The target is an ArsC family reductase from Salinicola corii.

Target sequence: MTITVYGIKTCDTCRKARRQLDELGIPYRYHDLREDGLDPQRLDAFLATAGWQTLLNTRSTTWRQLDAADKEPLDAERARELMLANPTLLKRPLLQRTGPASQDTLIVGFDPARYATLA

Starting binder, a 72-residue minibinder and the first baseline: GEYSYFEFMDILIRLLKRYGMMNPDMDDYVESFLYYYFYDDEDDYYDERRDFVRRLSEDEAFELFLRFVRSR

The predicted pose of the binder on its target:
Amino acid sequence: MTITVYGIKTCDTCRKARRQLDELGIPYRYHDLREDGLDPQRLDAFLATAGWQTLLNTRSTTWRQLDAADKEPLDAERARELMLANPTLLKRPLLQRTGPASQDTLIVGFDPARYATLA
Amino acid sequence: GEYSYFEFMDILIRLLKRYGMMNPDMDDYVESFLYYYFYDDEDDYYDERRDFVRRLSEDEAFELFLRFVRSR
């Protein structure tokens, strides 16, 4: 079983997520979306699991500053293109757990109750 | 006046650019700051934080934002 947390260093909820995992003694890898990047295969796996509408961070400054023309039409392909070009459009934190046989999990956003079940 | 989440965001971005302080880290801190004051409901004080921040002047809001960044 492997847990990876995806985030950015300036994100408060990402820090809260890491603190809870530390307090629970749950080992994890940390992936910084700005520093370590976001490859298309990894994004496609997230999209397949949660869907683009769940993953898109429309409360971000990145989203606010995009031209309306770049956001139209808004569909799965456009959202994917935008997220690849702008990793901060992805909701954070993302917690991915991979394990033996059908034990994979993706938690979008910081969810303390769901994080507690990972112990 | 009372600012919405996005009006506040526009103010902070404008002031960061005006003062030559914008960079990717500061941009990201704008989102963290706004989330904390408008939507972080993990404690009993989130309504008070939201009421407090949306009544600030632009300069007061910017000063508060800079204090927030320094505390992180």

No binding was measured for anything described here: the structures and the effects on affinity are all computed predictions.

The first mutant carried three changes: F to V at position 6, D to V at position 10 and D to V at position 28. It was predicted to engage the target far less tightly than the baseline, which stayed as it was. In the baseline, F6 and D10 sat on the binder's first helix, F6 packing on the target's R59 and R64 and D10 forming a salt bridge with R64. D28, on the second helix, packed on the target's I8 and T10, hydrogen-bonded to T10 and paired with R34. The mutant had no reliable modelled placement, so its own contacts are unknown. A likely factor is the loss of two acids that faced arginines, though the three changes cannot be separated.

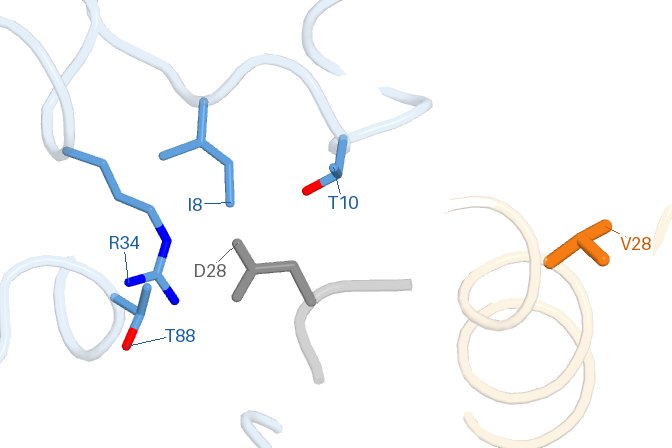
D to V at position 28, laid onto the earlier design's pose, near the target's I8, T10, R34 and T88 (old side chain gray, new one orange, target residues blue). Here and below, any dashes link polar atoms that lie close in one sampled model; the discussion ignores those that don't recur across predictions.

The next mutant combined D to W at position 10 with E to Y at position 31. Its predicted affinity for the target, set against the baseline, decreased greatly, and neither change was kept. Binder residue D10 had paired with the target's R64. E31, on the second helix, had formed a salt bridge with R92, hydrogen-bonded to N57 and packed on S60. Again the complex could not be modelled with confidence. Both changes swapped an acid for a bulky, uncharged aromatic next to a target arginine, which probably hurt, but the share of each is unknown.

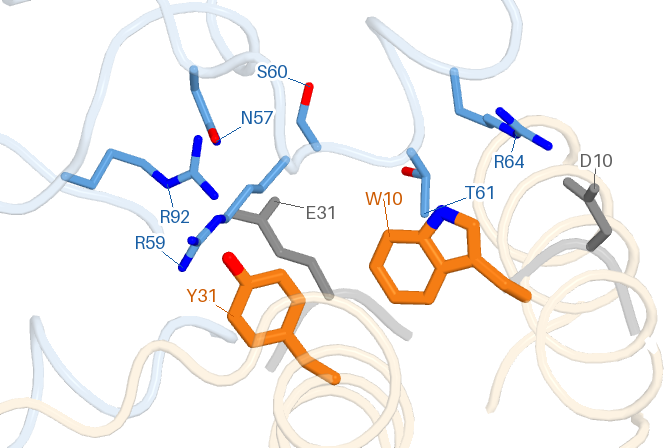
D to W at position 10 and E to Y at position 31, laid onto the earlier design's pose, near the target's N57, R59, S60, T61, R64 and R92.

Y to W at position 39 came with F to H at position 68. This mutant was predicted to lose affinity for the target, and the baseline held. Y39, on the binder's second helix, had packed on the target's R59; W39 packed on T13 instead. Position 68, on the last helix, made only marginal contact with the target's D12 before and after. Elsewhere, the binder's D28 no longer packed on I8, S32 lost its hydrogen bond to the backbone of T10, and D40 lost its salt bridge with K16. The larger tryptophan may not have fitted where the tyrosine had been, but the pairing leaves that open.

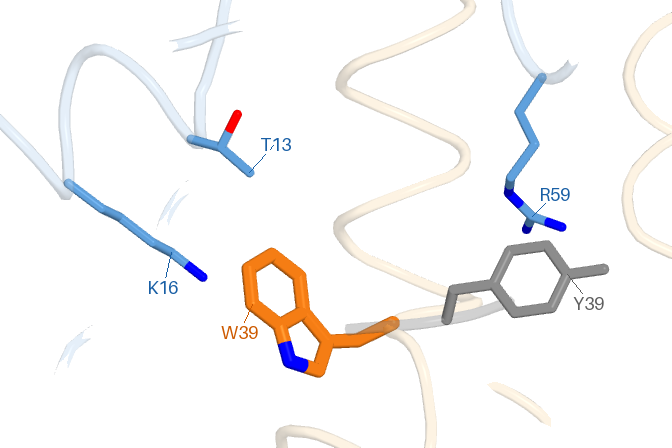
Y to W at position 39, near the target's T13, K16 and R59.

Three changes followed together: Y to W at position 5, P to Q at position 24 and E to I at position 42. The effect on predicted binding was strongly negative, and none was carried forward. Y5, on the first helix, had packed on the target's R59 and hydrogen-bonded to that residue's backbone. P24, at the second helix, had only grazed R34, while E42, in a loop, had formed a salt bridge with K16. No dependable pose emerged for the mutant. Isoleucine cannot pair with a lysine, which offers one plausible reason among three changes.

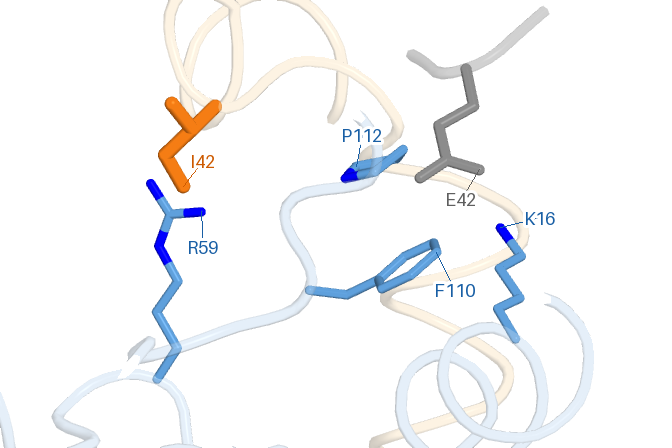
E to I at position 42, laid onto the earlier design's pose, near the target's K16, R59, F110 and P112.

A single change, M to N at position 9, was tried next. With it, the binder was expected to bind the target much more weakly, and the methionine stayed. M9 sat on the first helix and packed on the target's S60, T61 and R64. The asparagine mutant gave no pose worth trusting. Asparagine is shorter and more polar, so it probably could not replace the nonpolar packing of methionine. With nothing else altered, this loss belongs to position 9 alone.

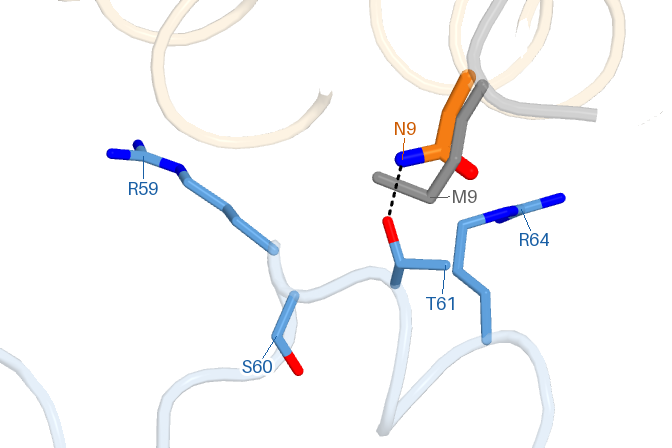
M to N at position 9, near the target's R59, S60, T61 and R64.

Another mutant joined Y to F at position 5, P to S at position 24 and D to M at position 28. It was predicted to engage the target less tightly than the baseline, so all three were dropped. F5 still packed on the target's R59 but lost the hydrogen bond to its backbone. S24 gained a hydrogen bond from its own backbone to R34. M28 packed on I8, T10, R34 and R92, but the salt bridge with R34 and the hydrogen bond to T10 were gone. Nearby, the binder's D27 took up a salt bridge with R34 and gave up its hydrogen bonds to T61 and Q65, while E31 exchanged its bond to N57 for bonds to T61. The added packing of M28 apparently did not make up for the lost polar contacts.

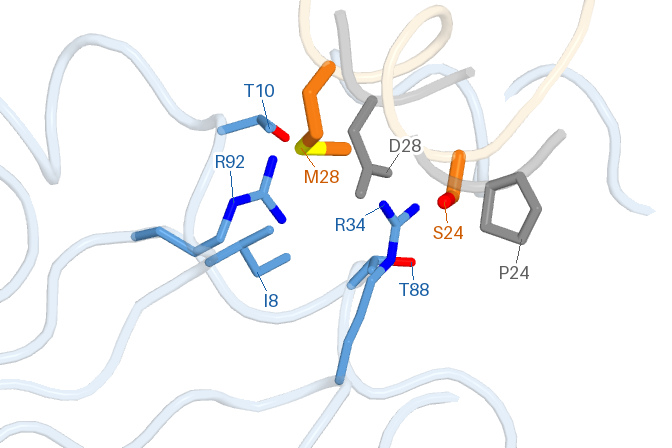
D to M at position 28 and P to S at position 24, near the target's I8, T10, R34, T88 and R92.

Y to I at position 46 was made alone. Predicted affinity, with the baseline as reference, increased, and I46 became part of the new baseline. The residue lies on the binder's third helix and had no lasting contact with the target either before or after the change. The contacts therefore do not explain the gain; an effect on the binder's own fold is possible but was not shown.

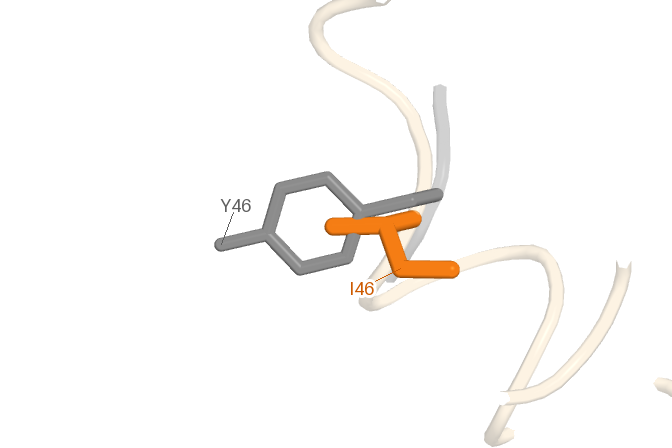
Y to I at position 46, with no target residue close enough to be drawn.

From there, F to Y at position 8, I to L at position 13 and E to D at position 42 were combined. The mutant was predicted to gain affinity for the target, and all three changes were carried forward. Position 8, on the first helix, had no steady contact with the target in either form. L13, on the same helix, packed on the target's T61 and Q65 just as I13 had. D42 kept both the packing and the salt bridge with K16 that E42 had made. With the listed contacts unchanged, the source of the gain is unclear, but a shorter acid at position 42 evidently still served the lysine.

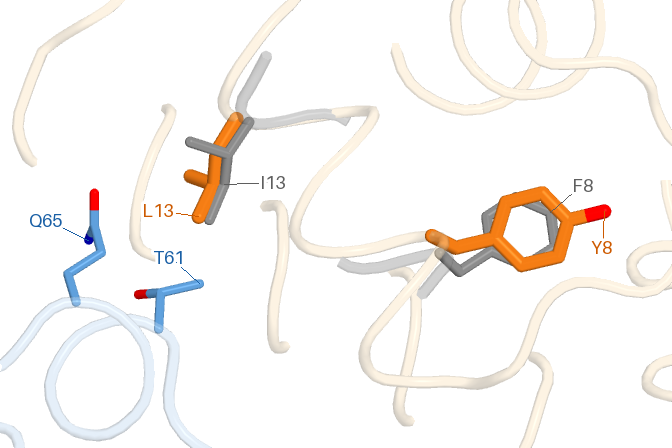
I to L at position 13 and F to Y at position 8, near the target's T61 and Q65.

The following mutant had D to Y at position 25, E to L at position 31 and D to Y at position 42. The effect on predicted binding was negative, and large, so the baseline was kept. All three acids had faced positive charge on the target: D25 paired with K9, E31 with R92 and D42 with K16. D25 had also packed on T10, and E31 had reached N57 and S60. The mutant could not be placed on the target with confidence. Removing three acids from a basic surface is a reasonable explanation, although it does not say which mattered most.

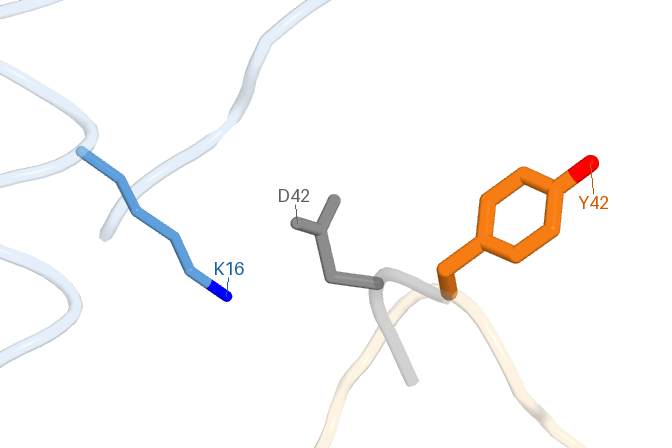
D to Y at position 42, laid onto the earlier design's pose, near the target's K16.

D to N at position 10 was then paired with D to L at position 28. This binder was expected to bind the target far more weakly, and both aspartates remained. N10 still hydrogen-bonded to the target's R64 but no longer formed a salt bridge. L28 packed on I8, T10, R34 and also T88, yet lost its salt bridge with R34. The binder's E31 gained a hydrogen bond to the backbone of T61, while L13 stopped packing on T61. Shape and packing were largely preserved, so the loss of two negative charges beside arginines is the likelier cause.

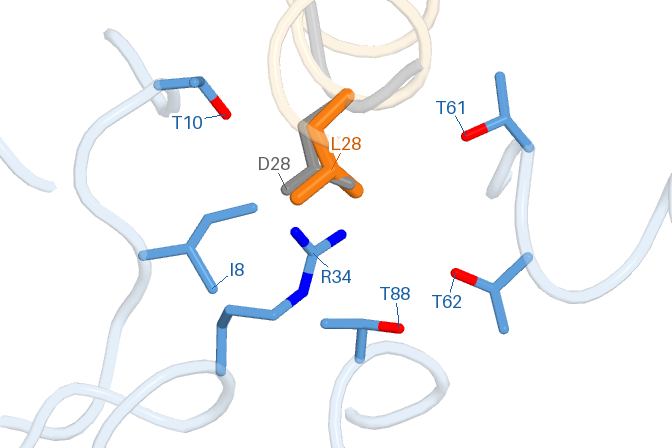
D to L at position 28, near the target's I8, T10, R34, T61, T62 and T88.

M to K at position 22 and P to E at position 24 were introduced together. The mutant was predicted to engage the target more tightly than the baseline, and both changes were adopted. M22, in the loop before the second helix, had made no steady contact; K22 hydrogen-bonded to the target's Q65. P24 had packed on R34, and E24 kept that packing while adding a salt bridge. Some contacts were lost: D25 no longer packed on T10, D27 lost a hydrogen bond to T61, and D42 no longer packed on K16. The new polar contacts probably outweighed these losses, though the two changes were not separated.

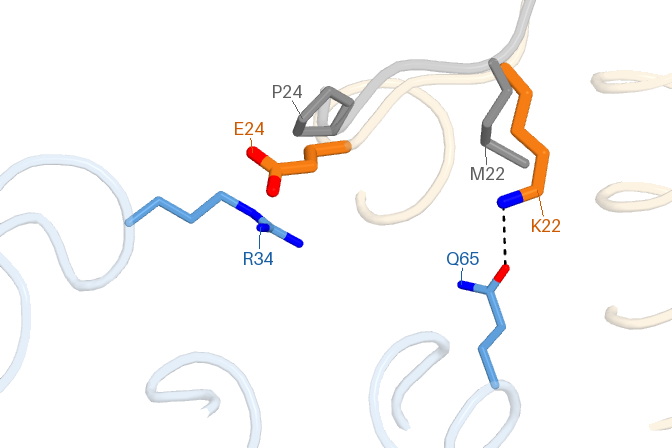
P to E at position 24 and M to K at position 22, near the target's R34 and Q65.

Next came F to L at position 6, K to P at position 22 and E to V at position 24. Predicted affinity fell sharply against the new baseline, which was left unaltered. L6 packed only on the target's R64, where F6 had covered R59 as well. P22 lost the hydrogen bond to Q65, and V24 packed on R34 without the salt bridge. Each replacement gave up a contact, and the smaller, nonaromatic side chain at position 6 may have contributed.

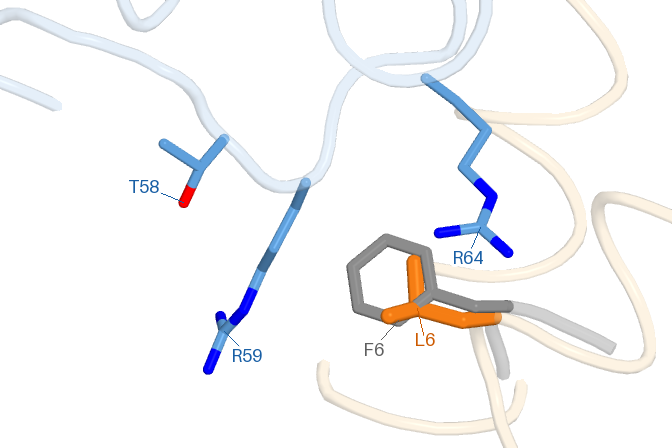
F to L at position 6, near the target's T58, R59 and R64.

A further mutant carried D to Y at position 27, Y to F at position 39 and R to K at position 72. It was predicted to lose affinity for the target, and none of the three was retained. Y27 kept the hydrogen bond from its backbone to the target's T61, but packed on Q65 instead of hydrogen-bonding to it. F39 packed on R59 as Y39 had. K72, in the C-terminal loop, kept the salt bridge with D12 and, like R72, sat near the like-charged R15. D25 regained packing on T10, while K22 lost its bond to Q65. The weaker polar contact with Q65 is a possible reason.

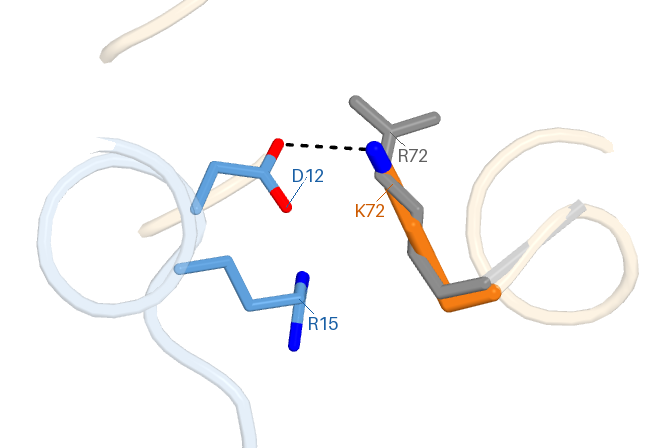
R to K at position 72, near the target's D12 and R15.

F to D at position 6, K to E at position 22 and D to Y at position 41 formed the next set. The effect on predicted binding was negative, and the baseline stood. D6 gained a salt bridge with the target's R64 and still packed on it, but lost contact with R59. E22 hydrogen-bonded to Q65 as K22 had, and position 41, in a loop, had no steady contact in either form. An added charge at position 6 seems not to have replaced the broad aromatic surface, though the other changes blur that reading.

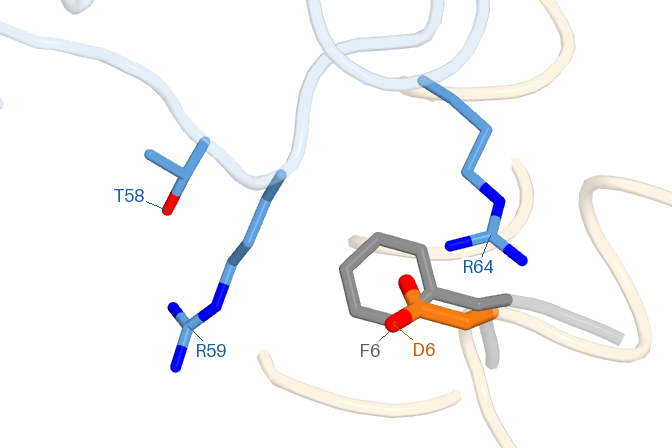
F to D at position 6, near the target's T58, R59 and R64.

D to G at position 10, K to Y at position 22 and R to K at position 72 were tried together. The mutant was expected to bind the target much more weakly, so nothing was carried forward. G10 hardly met the target's R64, and the salt bridge was gone; F6 also stopped packing on R64. Y22 kept the hydrogen bond to Q65, and K72 kept the salt bridge with D12. D27 gained packing on T61 and D28 a hydrogen bond to T10. Glycine has no side chain to pair with an arginine, which makes position 10 the most likely source of the loss.

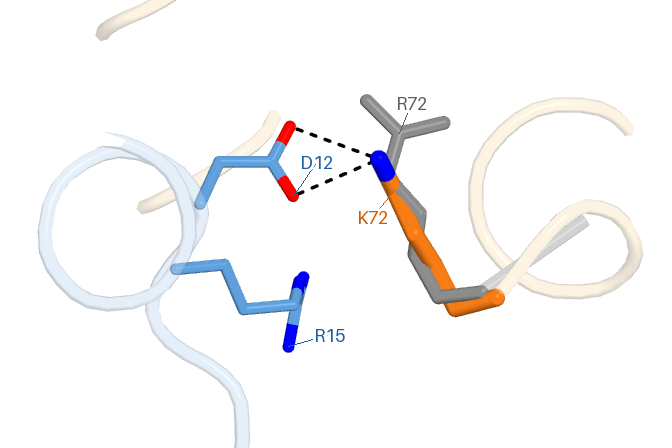
R to K at position 72, near the target's D12 and R15.

E to Q at position 24 was made on its own. This mutant was predicted to engage the target about as tightly as the baseline, which was kept unchanged. Q24 still packed on the target's R34 but lost the salt bridge, and D25 regained packing on T10. Glutamine is close to glutamate in size, so the retained packing may account for the small effect. The charge at position 24 thus appeared dispensable in this setting.

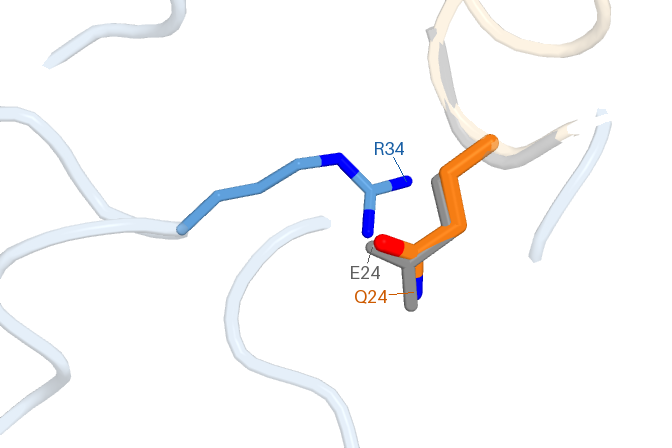
E to Q at position 24, near the target's R34.

Another mutant combined E to W at position 24, V to Y at position 30 and Y to D at position 39. Its predicted affinity for the target, compared with the baseline, decreased greatly, and the baseline did not move. E24 had paired with the target's R34, V30 had packed on T61, and Y39 had packed on R59, all from the second helix. No credible pose was obtained. Two much larger side chains and the loss of an aromatic at position 39 could each have disturbed the interface, and the model does not tell them apart.

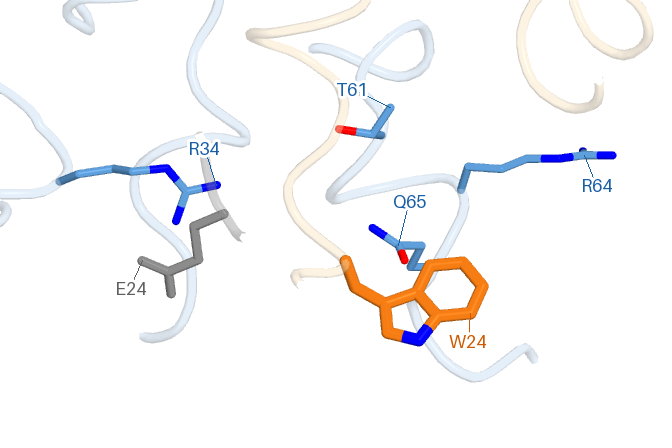
E to W at position 24, laid onto the earlier design's pose, near the target's R34, T61, R64 and Q65.

The best design overall was therefore the baseline that gained K22 and E24. It differs from the start by Y8, L13, K22, E24, D42 and I46, and was predicted to bind far more strongly.

Final binder: GEYSYFEYMDILLRLLKRYGMKNEDMDDYVESFLYYYFYDDDDDYIDERRDFVRRLSEDEAFELFLRFVRSR

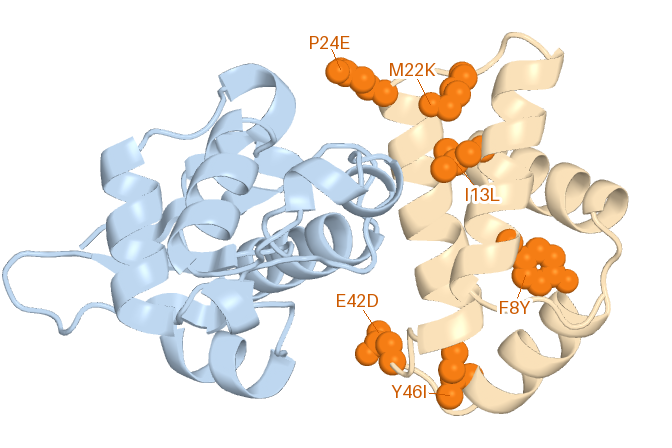
The whole final complex, with the target in pale blue, the binder in pale orange and the side chains that differ from the start as orange spheres.

This target offers a strongly basic surface, and the predictions favor a binder that meets it with acids on its first two helices and the loop after them. D10 facing R64 is the most consistent case: valine, tryptophan, asparagine and glycine all came with large predicted losses, though always alongside other changes. D28 facing R34 looks similar, since valine, leucine and methionine all appeared in weaker mutants, even where packing grew. E31 facing R92 and D25 facing K9 are also best left acidic. At position 42 either acid appeared in a strong design, while isoleucine and tyrosine appeared only in much weaker ones.

Between these charges the surface wants nonpolar and aromatic cover. M9 has the clearest support, because asparagine there was tested alone. F6 is best kept as a broad aromatic over R59 and R64, and Y5 and Y39 as tyrosines on R59, though the evidence for these three comes from mixed sets. Position 24 is more tolerant: glutamine matched glutamate. K22 and R72 are sensible to keep, but their replacements were never tested alone. What to avoid is neutralizing the acids that face arginine or lysine, or trading the packing residues for small or polar ones. Positions away from the target deserve attention too, as the gain from I46 shows, even though its cause remains unknown.